Q: The target is a Bacillaceae protein containing a sporulation initiation phosphotransferase B C-terminal domain: MNNDNKQNDLKIVNILSHSRHDWMNKLQLIKGNLSLEKYDRIKDIIEEIVIEAQQESKLCNLKMPCFASFLLTYNWNNHPIYVEYEVLGDVTVLEHFDERVTQWCSGFLGILNQTVDSTYENHLCITIDTDTTGHETVKFKVDFEGKINHIHHVEEWLHSSEGTKLLPDDFHIDTFELNTTISL
The starting design is an 89-residue minibinder: MEPISVEELRRYLAEFERTYDATAAAARDLSVEELKATAENFKERAREYRERIDLGADSPDGPEASELLNEIARVQYRMRSLYRRKHFQ

The two are predicted to dock like this:
């Protein structure tokens, strides 16, 4: 058996370990609320789990495997920013955008990690809006809430060659929020 | 814009938590649009308080103000979760 097979097996075991940790956390939360007879809270938890699974399926069905892998594993590491995503509208295939979207998001989160105040609650929501009713293109929306210590560094990155790989329609940034929309 | 006192911020957090509790209790009867509007209102108010607290950031109350802002952010996040649960049902 060669080292490549062993390294792949180790990666699979590591991924399964993260998945088990996530499931155990959800089960412990349900068990705790069951012991306290908080049945309405349990219903909410289960609904959130179902929505999470449906959103993961929609993300994967966009056929952007690098982007899906990036988003689905991002929070496994201890970053100062917690990342959420949502996929709105009917599923459509975006494979042509996978590399550019992934590179942009990786670079953007890279500069944010260097510039946020890690003592604050920092949240980023990435929205892929596939609803093209009225002949609009697919929208890629970024919405950050938290605290940015070095706003000018983020602005410089957005204007750099890496930041303009996905050209934002416009962006708003201040100390406590950043939002932008990109028409794909 | 004038700095906000930590005591005013504590009162705001308590009011924000009370509003969250009332909204969560009524969420079954509220539309997605109503929940989203409430969450956006909280976002706008929290941003104003962050700006006013930062204006007084050199004060001896700075560490407590930071902790209170983080608590407000956690309530804001829970408020957003109410609208998301309903939106994706």
């Amino acid at each position: 058996m060669n080292n490549d097979n062993k390294q792949n097996d180790l990666k699979i075991v590591n991924i399964l370990s993260h998945s088990r940790h996530d499931w155990m956390n959800k089960l412990q939360l349900i068990k705790g609320n069951l012991s306290l007879e908080k049945y309405d809270r349990i219903k909410d938890i289960i609904e959130e789990i179902v929505i999470e699974a449906q959103q993961e399926s929609k993300l994967c069905n966009l056929k952007m495997p690098c982007f899906a892998s990036f988003l689905l594993t991002y929070n496994w590491n201890n970053h100062p920013i917690y990342v959420e995503y949502e996929v709105l509208g009917d599923v459509t295939v975006l494979e042509h955008f996978d590399e550019r979207v992934t590179q942009w998001c990786s670079g953007f989160l890279g500069i944010l990690n260097q510039t946020v105040d890690s003592t604050y609650e920092n949240h980023l929501c990435i929205t892929i809006d596939t609803d093209t009713t009225g002949h609009e293109t697919v929208k890629f929306k970024v919405d950050f809430e938290g605290k940015i210590n070095h706003i000018h560094h983020v602005e410089e990155w957005l204007h750099s060659s890496e930041g303009t790989k996905l050209l934002p329609d416009d962006f708003h940034i201040d100390t406590f929020e950043l939002n932008t929309t990109i028409s794909l | 814009m004038e700095p906000i006192s930590v005591e005013e911020l504590r009162r705001y957090l308590a009011e924000f938590e009370r509003t969250y509790d009332a909204t969560a209790a009524a969420a079954r009867d509220l539309s997605v649009e109503e929940l989203k509007a409430t969450a956006e209102n909280f976002k706008e108010r929290a941003r104003e308080y962050r700006e006013r607290i930062d204006l007084g950031a050199d004060s001896p109350d700075g560490p407590e103000a930071s902790e209170l802002l983080n608590e407000i952010a956690r309530v804001q996040y829970r408020m957003r979760s109410l609208y998301r649960r309903k939106h994706f049902q």
How does it sit?

A: Its second and third helices face the target. Helix 2 meets the target's Glu145, Lys147, Asp174, Phe176 and Glu177. Helix 3 runs from the target's Tyr120 loop, across the strand carrying Glu84, to the helix bearing Ile51. All structures and effects here come from computed predictions of the interface, not from measurement.

Q: Does R85F strengthen the binder's hold on the target?

A: Yes, predicted binding strengthens, and this variant becomes the current lead. Arg85 forms salt bridges with the target's Asp44 and Glu48. Phenylalanine gives these up but still lies against target Glu48 and Ile51, perhaps suiting the nonpolar isoleucine better, while the binder's Arg28 takes over the Asp44 bridge.

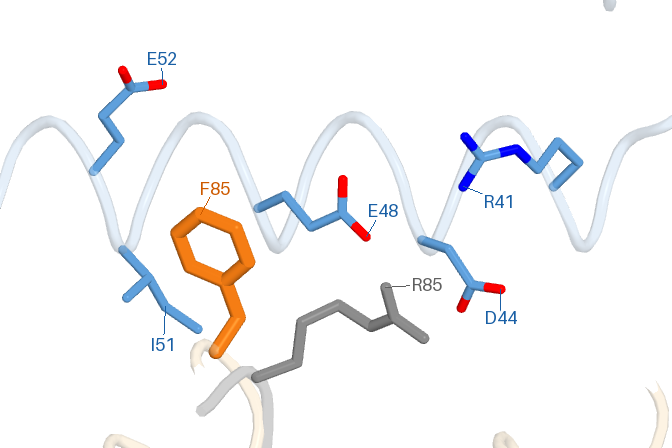
R85F, with the old side chain gray, the new one orange, and target residues including Asp44, Glu48 and Ile51 blue. Throughout, dashed lines are the polar contacts of just the one model drawn; some don't hold up in repeat predictions, and the text doesn't count them.

Q: Which direction does affinity move with R84M?

A: Sharply downward, in the prediction. Arg84 pairs with the target's Glu84 and hydrogen-bonds to the backbone of its Tyr85. Methionine can replace neither interaction, which may be why no reliable binding arrangement emerges.

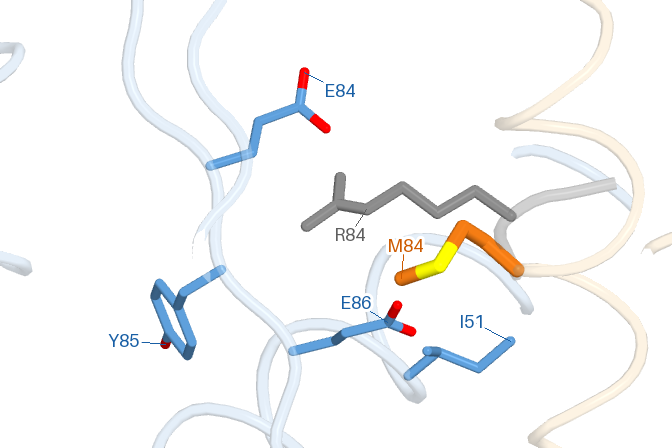
R84M beside target Glu84, Tyr85 and Glu86.

Q: After F88S, does the binder bind more or less avidly?

A: Less avidly, the prediction suggests. Phe88 rests against the target's Ile51, Gln55, Glu86 and Leu88. Small, polar serine probably cannot cover this partly nonpolar patch, though the variant's placement is uncertain.

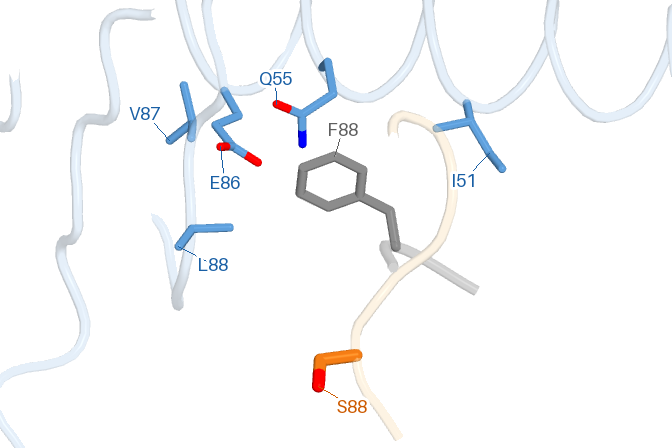
F88S, laid onto the earlier design's pose, near target Ile51, Gln55 and Leu88.

Q: Explain briefly how R47Y changes binding.

A: It severely erodes predicted binding. Arg47 forms a salt bridge with the target's Glu177, so losing the charge is a likely cause. The variant cannot be placed with confidence.

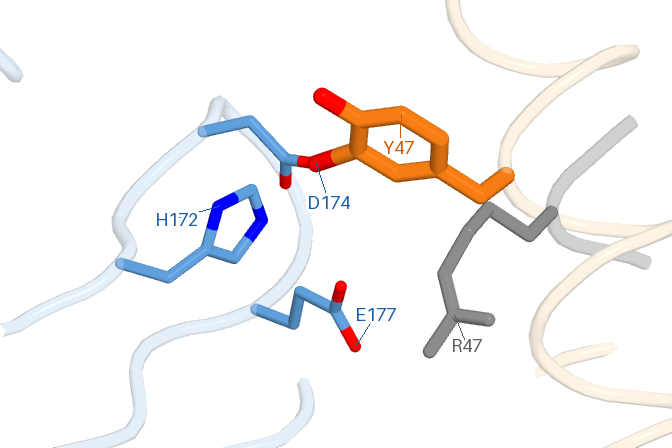
R47Y near target His172, Asp174 and Glu177.

Q: Does S66I tighten the binder's grip?

A: Yes, modelled binding is far stronger, making this the current lead. Ser66 only grazes the target's Tyr120 and Lys147, whereas isoleucine settles against its Thr119 and Tyr120. The larger nonpolar side chain plausibly buries more of that loop. The binder's Arg47 also regains a bridge to target Asp174.

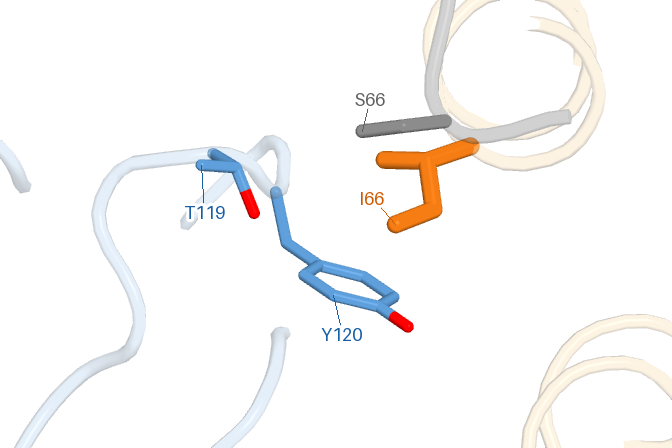
S66I by target Thr119 and Tyr120, with the old binder laid onto the new pose.

Q: Which way does R50G move affinity?

A: Far downward, as computed. Arg50 lies against the target's Phe176, which glycine hardly reaches. Removing the side chain probably uncovers that ring, and glycine may also loosen helix 2.

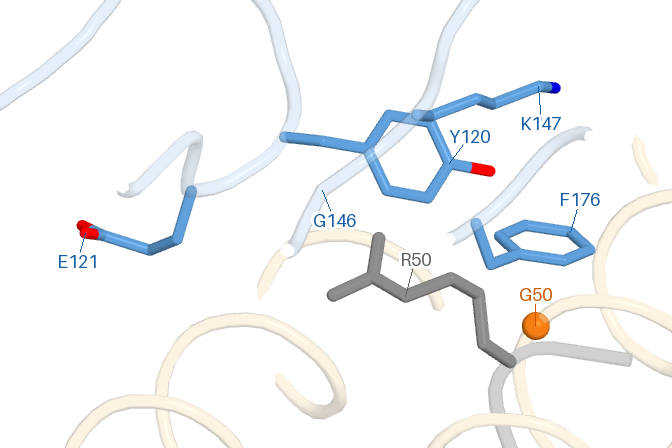
R50G near target Tyr120, Gly146 and Phe176.

Q: With F88L, is binding more or less avid?

A: More avid, by prediction, and the mutation is carried forward. Leucine keeps the contacts with the target's Ile51 and Gln55 while dropping the one with its Leu88. Given the serine result, this position seems to want nonpolar bulk without needing a ring.

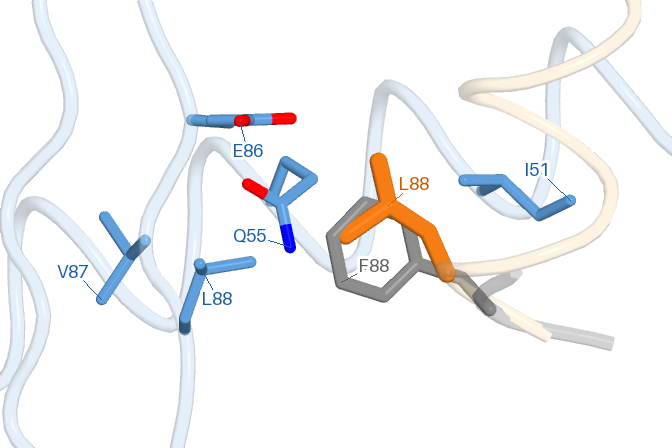
F88L beside target Ile51, Gln55 and Leu88.

Q: What does Y77R do to binding?

A: It weakens modelled binding. Arginine keeps tyrosine's contact with the target's His123, adding a hydrogen bond there and a salt bridge to target Glu121. However, the binder's Arg80 loses its bridge to target Glu84, and binder Lys43 stops resting on target Glu145. Those losses may outweigh the gains.

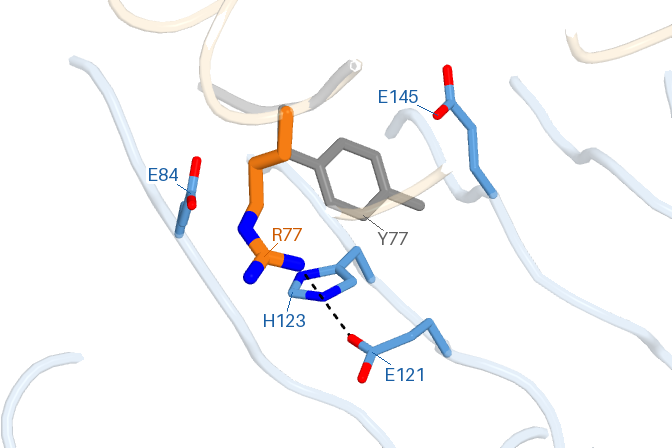
Y77R among target Glu84, Glu121, His123 and Glu145.

Q: Does R47Y strengthen the hold when made in the current lead?

A: No, predicted binding is again much weaker. Tyrosine leans on the target's Phe176 and hydrogen-bonds to its backbone, but Arg47's bridges to target Asp174 and Glu177 disappear. This acidic pair appears to need a positive partner.

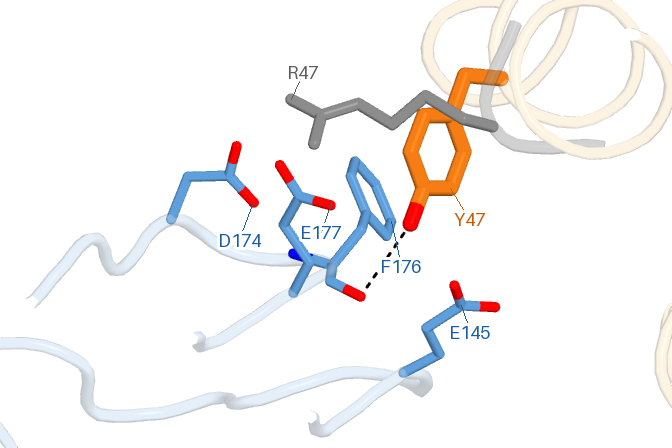
R47Y beside target Asp174, Phe176 and Glu177.

Q: Where does affinity go with R28P and H87L together?

A: Downward, in the model. Proline loses Arg28's contact with the target's Lys43 and its bridge to target Asp44, and may distort helix 1. His87 only brushes the target, and leucine there makes no lasting contact. The two effects cannot be separated.

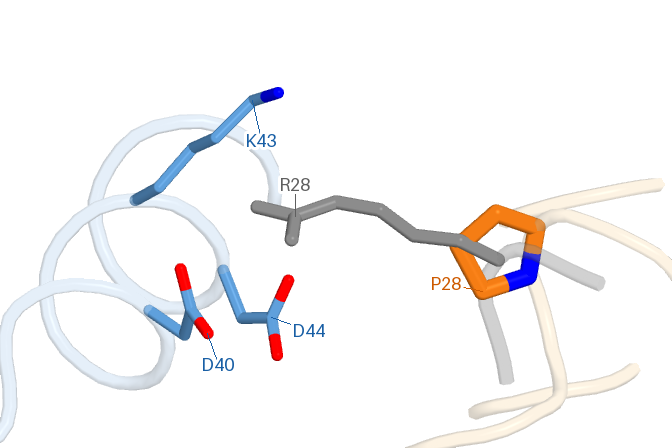
R28P near target Asp40, Lys43 and Asp44.

Q: After N70D, does the binder hold on more or less avidly?

A: Far less avidly, the model suggests, with no dependable placement. Asn70 hydrogen-bonds to the backbone of the target's Thr119 and Glu121. Aspartate has a similar shape but lacks the amide's donor group, and its charge probably repels that glutamate.

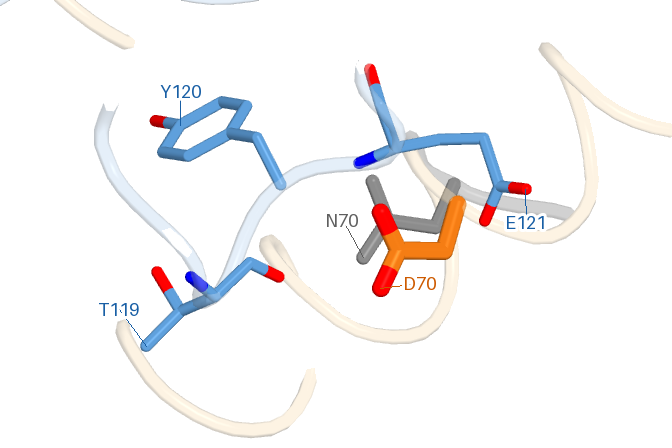
N70D, laid onto the earlier design's pose, by target Thr119, Tyr120 and Glu121.

Q: Explain briefly how E40D with F85R changes binding.

A: The pair leaves predicted binding about as is, and is not kept. Binder position 40 has no stable contact either way. Arg85 touches the target's Glu48 and Ile51, trading phenylalanine's contact with target Glu52 for a bridge to Glu48. Phenylalanine's earlier advantage may therefore depend on context.

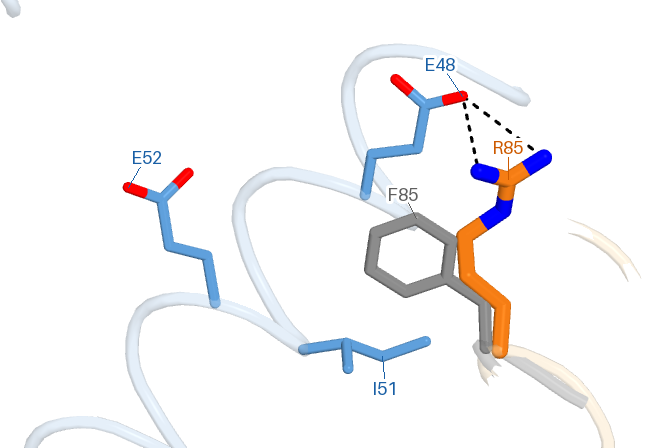
F85R beside target Glu48, Ile51 and Glu52.

Q: Does E40D with I53A strengthen the hold?

A: Yes, computed binding improves, and both mutations join the current lead. Asp40 makes no lasting contact, and Ala53 only skims the target's Tyr120. The binder's Arg50 newly meets target Gly146, and its Asp54 nestles against target Lys147. Helix 2 may sit more snugly, but neither mutation can be credited alone.

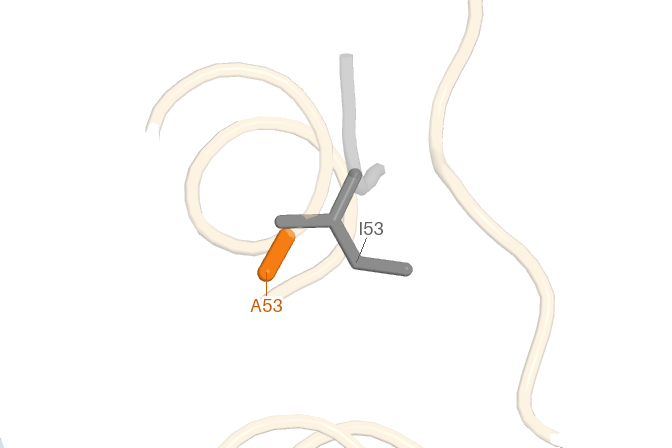
I53A, with no target residue close enough to be drawn.

Q: Which direction does affinity take with R47W?

A: Downward, as modelled. Tryptophan preserves the contact with the target's Phe176 but loses the bridges to its Asp174 and Glu177. As with tyrosine, a ring seems a poor substitute for charge.

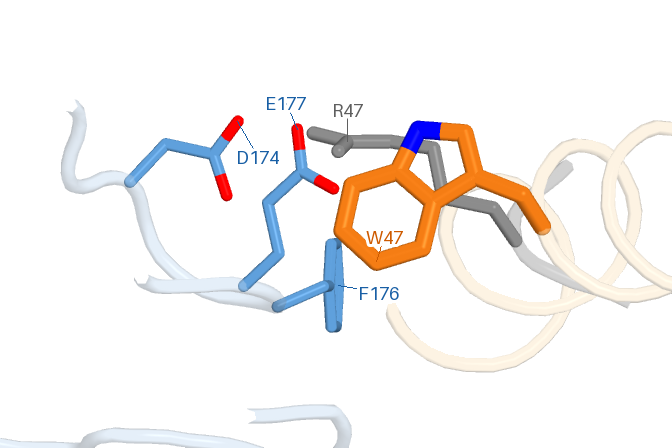
R47W near target Asp174, Phe176 and Glu177.

Q: After R50W, is binding more or less avid?

A: Less avid, by prediction. Tryptophan touches the same target residues as arginine, Tyr120, Gly146 and Phe176, so the contacts do not explain the decline.

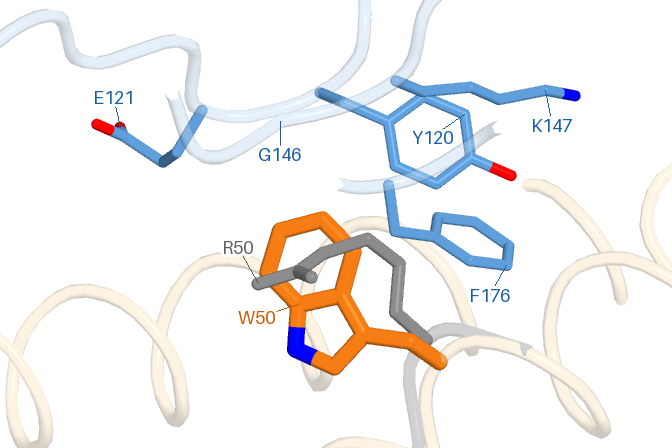
R50W among target Tyr120, Gly146 and Phe176.

Q: Put briefly, how does D54E affect binding?

A: Expected binding stays much the same, and the current lead stands. Glutamate loses Asp54's hydrogen bond to the target's Tyr120 but retains the bridge to its Lys147 and the contact with its Phe176.

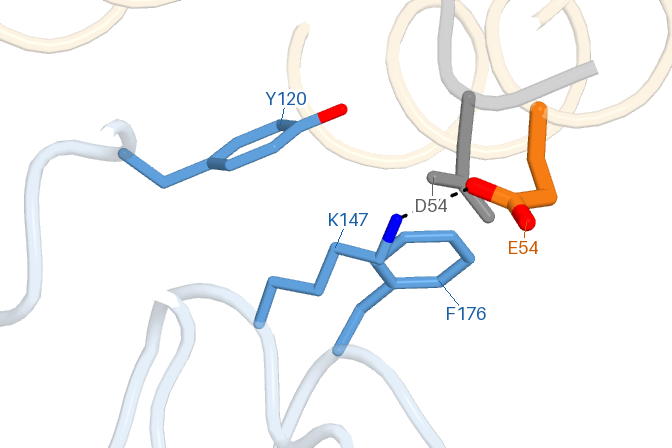
D54E beside target Tyr120, Lys147 and Phe176.

Q: Does D54V give a firmer hold?

A: No, predicted binding stays roughly where it is, so Asp54 remains. Valine loses both the hydrogen bond and the salt bridge, yet still rests on the target's Lys147 and Phe176. Those polar interactions apparently add little overall.

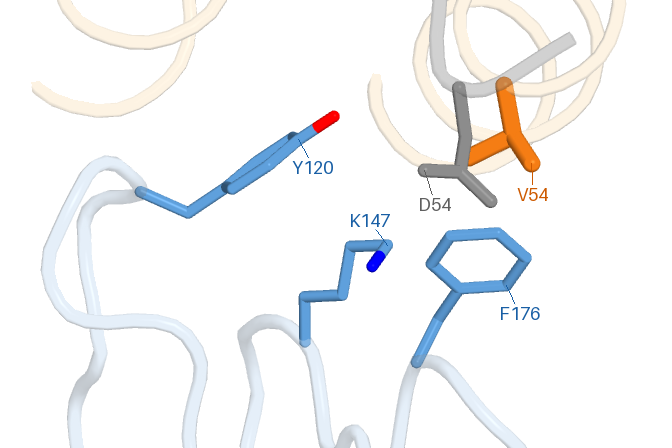
D54V near target Tyr120, Lys147 and Phe176.

Q: Which way does affinity move with R28P and I66S?

A: Steeply downward, in the prediction. Proline removes Arg28's bridge to the target's Asp44 and its hydrogen bond to the backbone of target Asp40. Serine gives up Ile66's contacts with target Thr119 and Tyr120. The earlier gain from S66I alone suggests that reversing it matters, though both mutations may contribute.

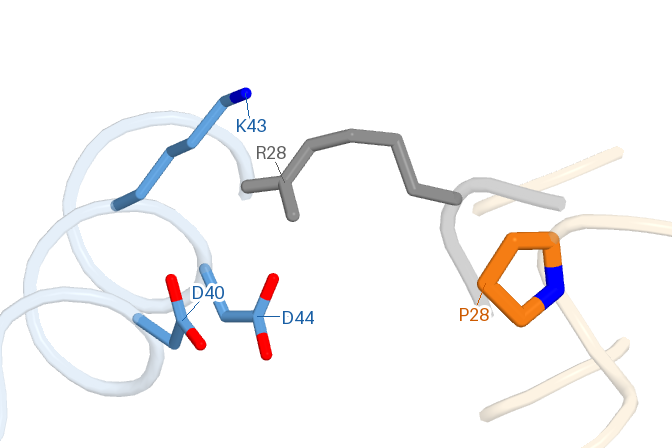
R28P beside target Asp40, Lys43 and Asp44.

Q: Which variant ranks best overall?

A: The one combining E40D, I53A, S66I, R85F and F88L, whose interface is confidently modelled and whose predicted binding is far better than the start's: MEPISVEELRRYLAEFERTYDATAAAARDLSVEELKATADNFKERAREYRERADLGADSPDGPEAIELLNEIARVQYRMRSLYRFKHLQ

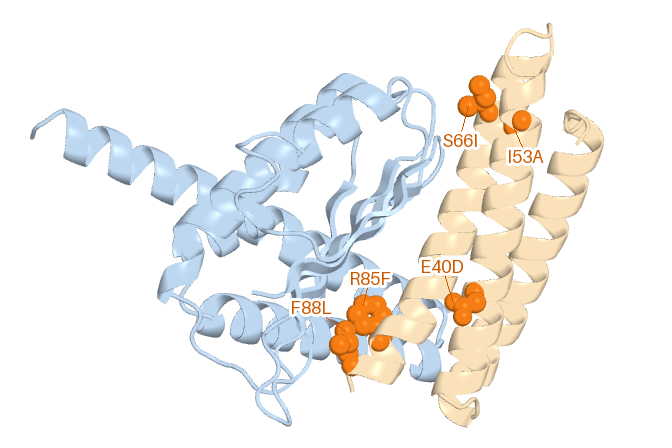
The whole final complex, with the target pale blue, the binder pale orange, and side chains that differ from the start as orange spheres.

Q: What does this target want from a binder?

A: The predictions favor nonpolar contacts at both ends of helix 3, with specific polar ones between. That means isoleucine at binder position 66 against the target's Thr119 and Tyr120, and leucine at 88 against its Ile51 and Gln55. Phenylalanine suits 85, though less decisively. In between, they favor Asn70 bonding to the target's loop backbone and Arg84 facing its acidic strand.

On helix 2, they favor Arg47 opposite the target's Asp174 and Glu177, and Arg50 lying on its Phe176. Binder position 54 accepts aspartate, glutamate or valine, while Asp40 and Ala53 are supported only as a pair.

The binder changes they disfavor are aromatic rings at 47, glycine or tryptophan at 50, serine at 66 or 88, aspartate at 70, methionine at 84 and possibly proline at 28. Arginine at 77 is also disfavored despite its extra bonds, so a new contact is best judged alongside what its neighbors lose.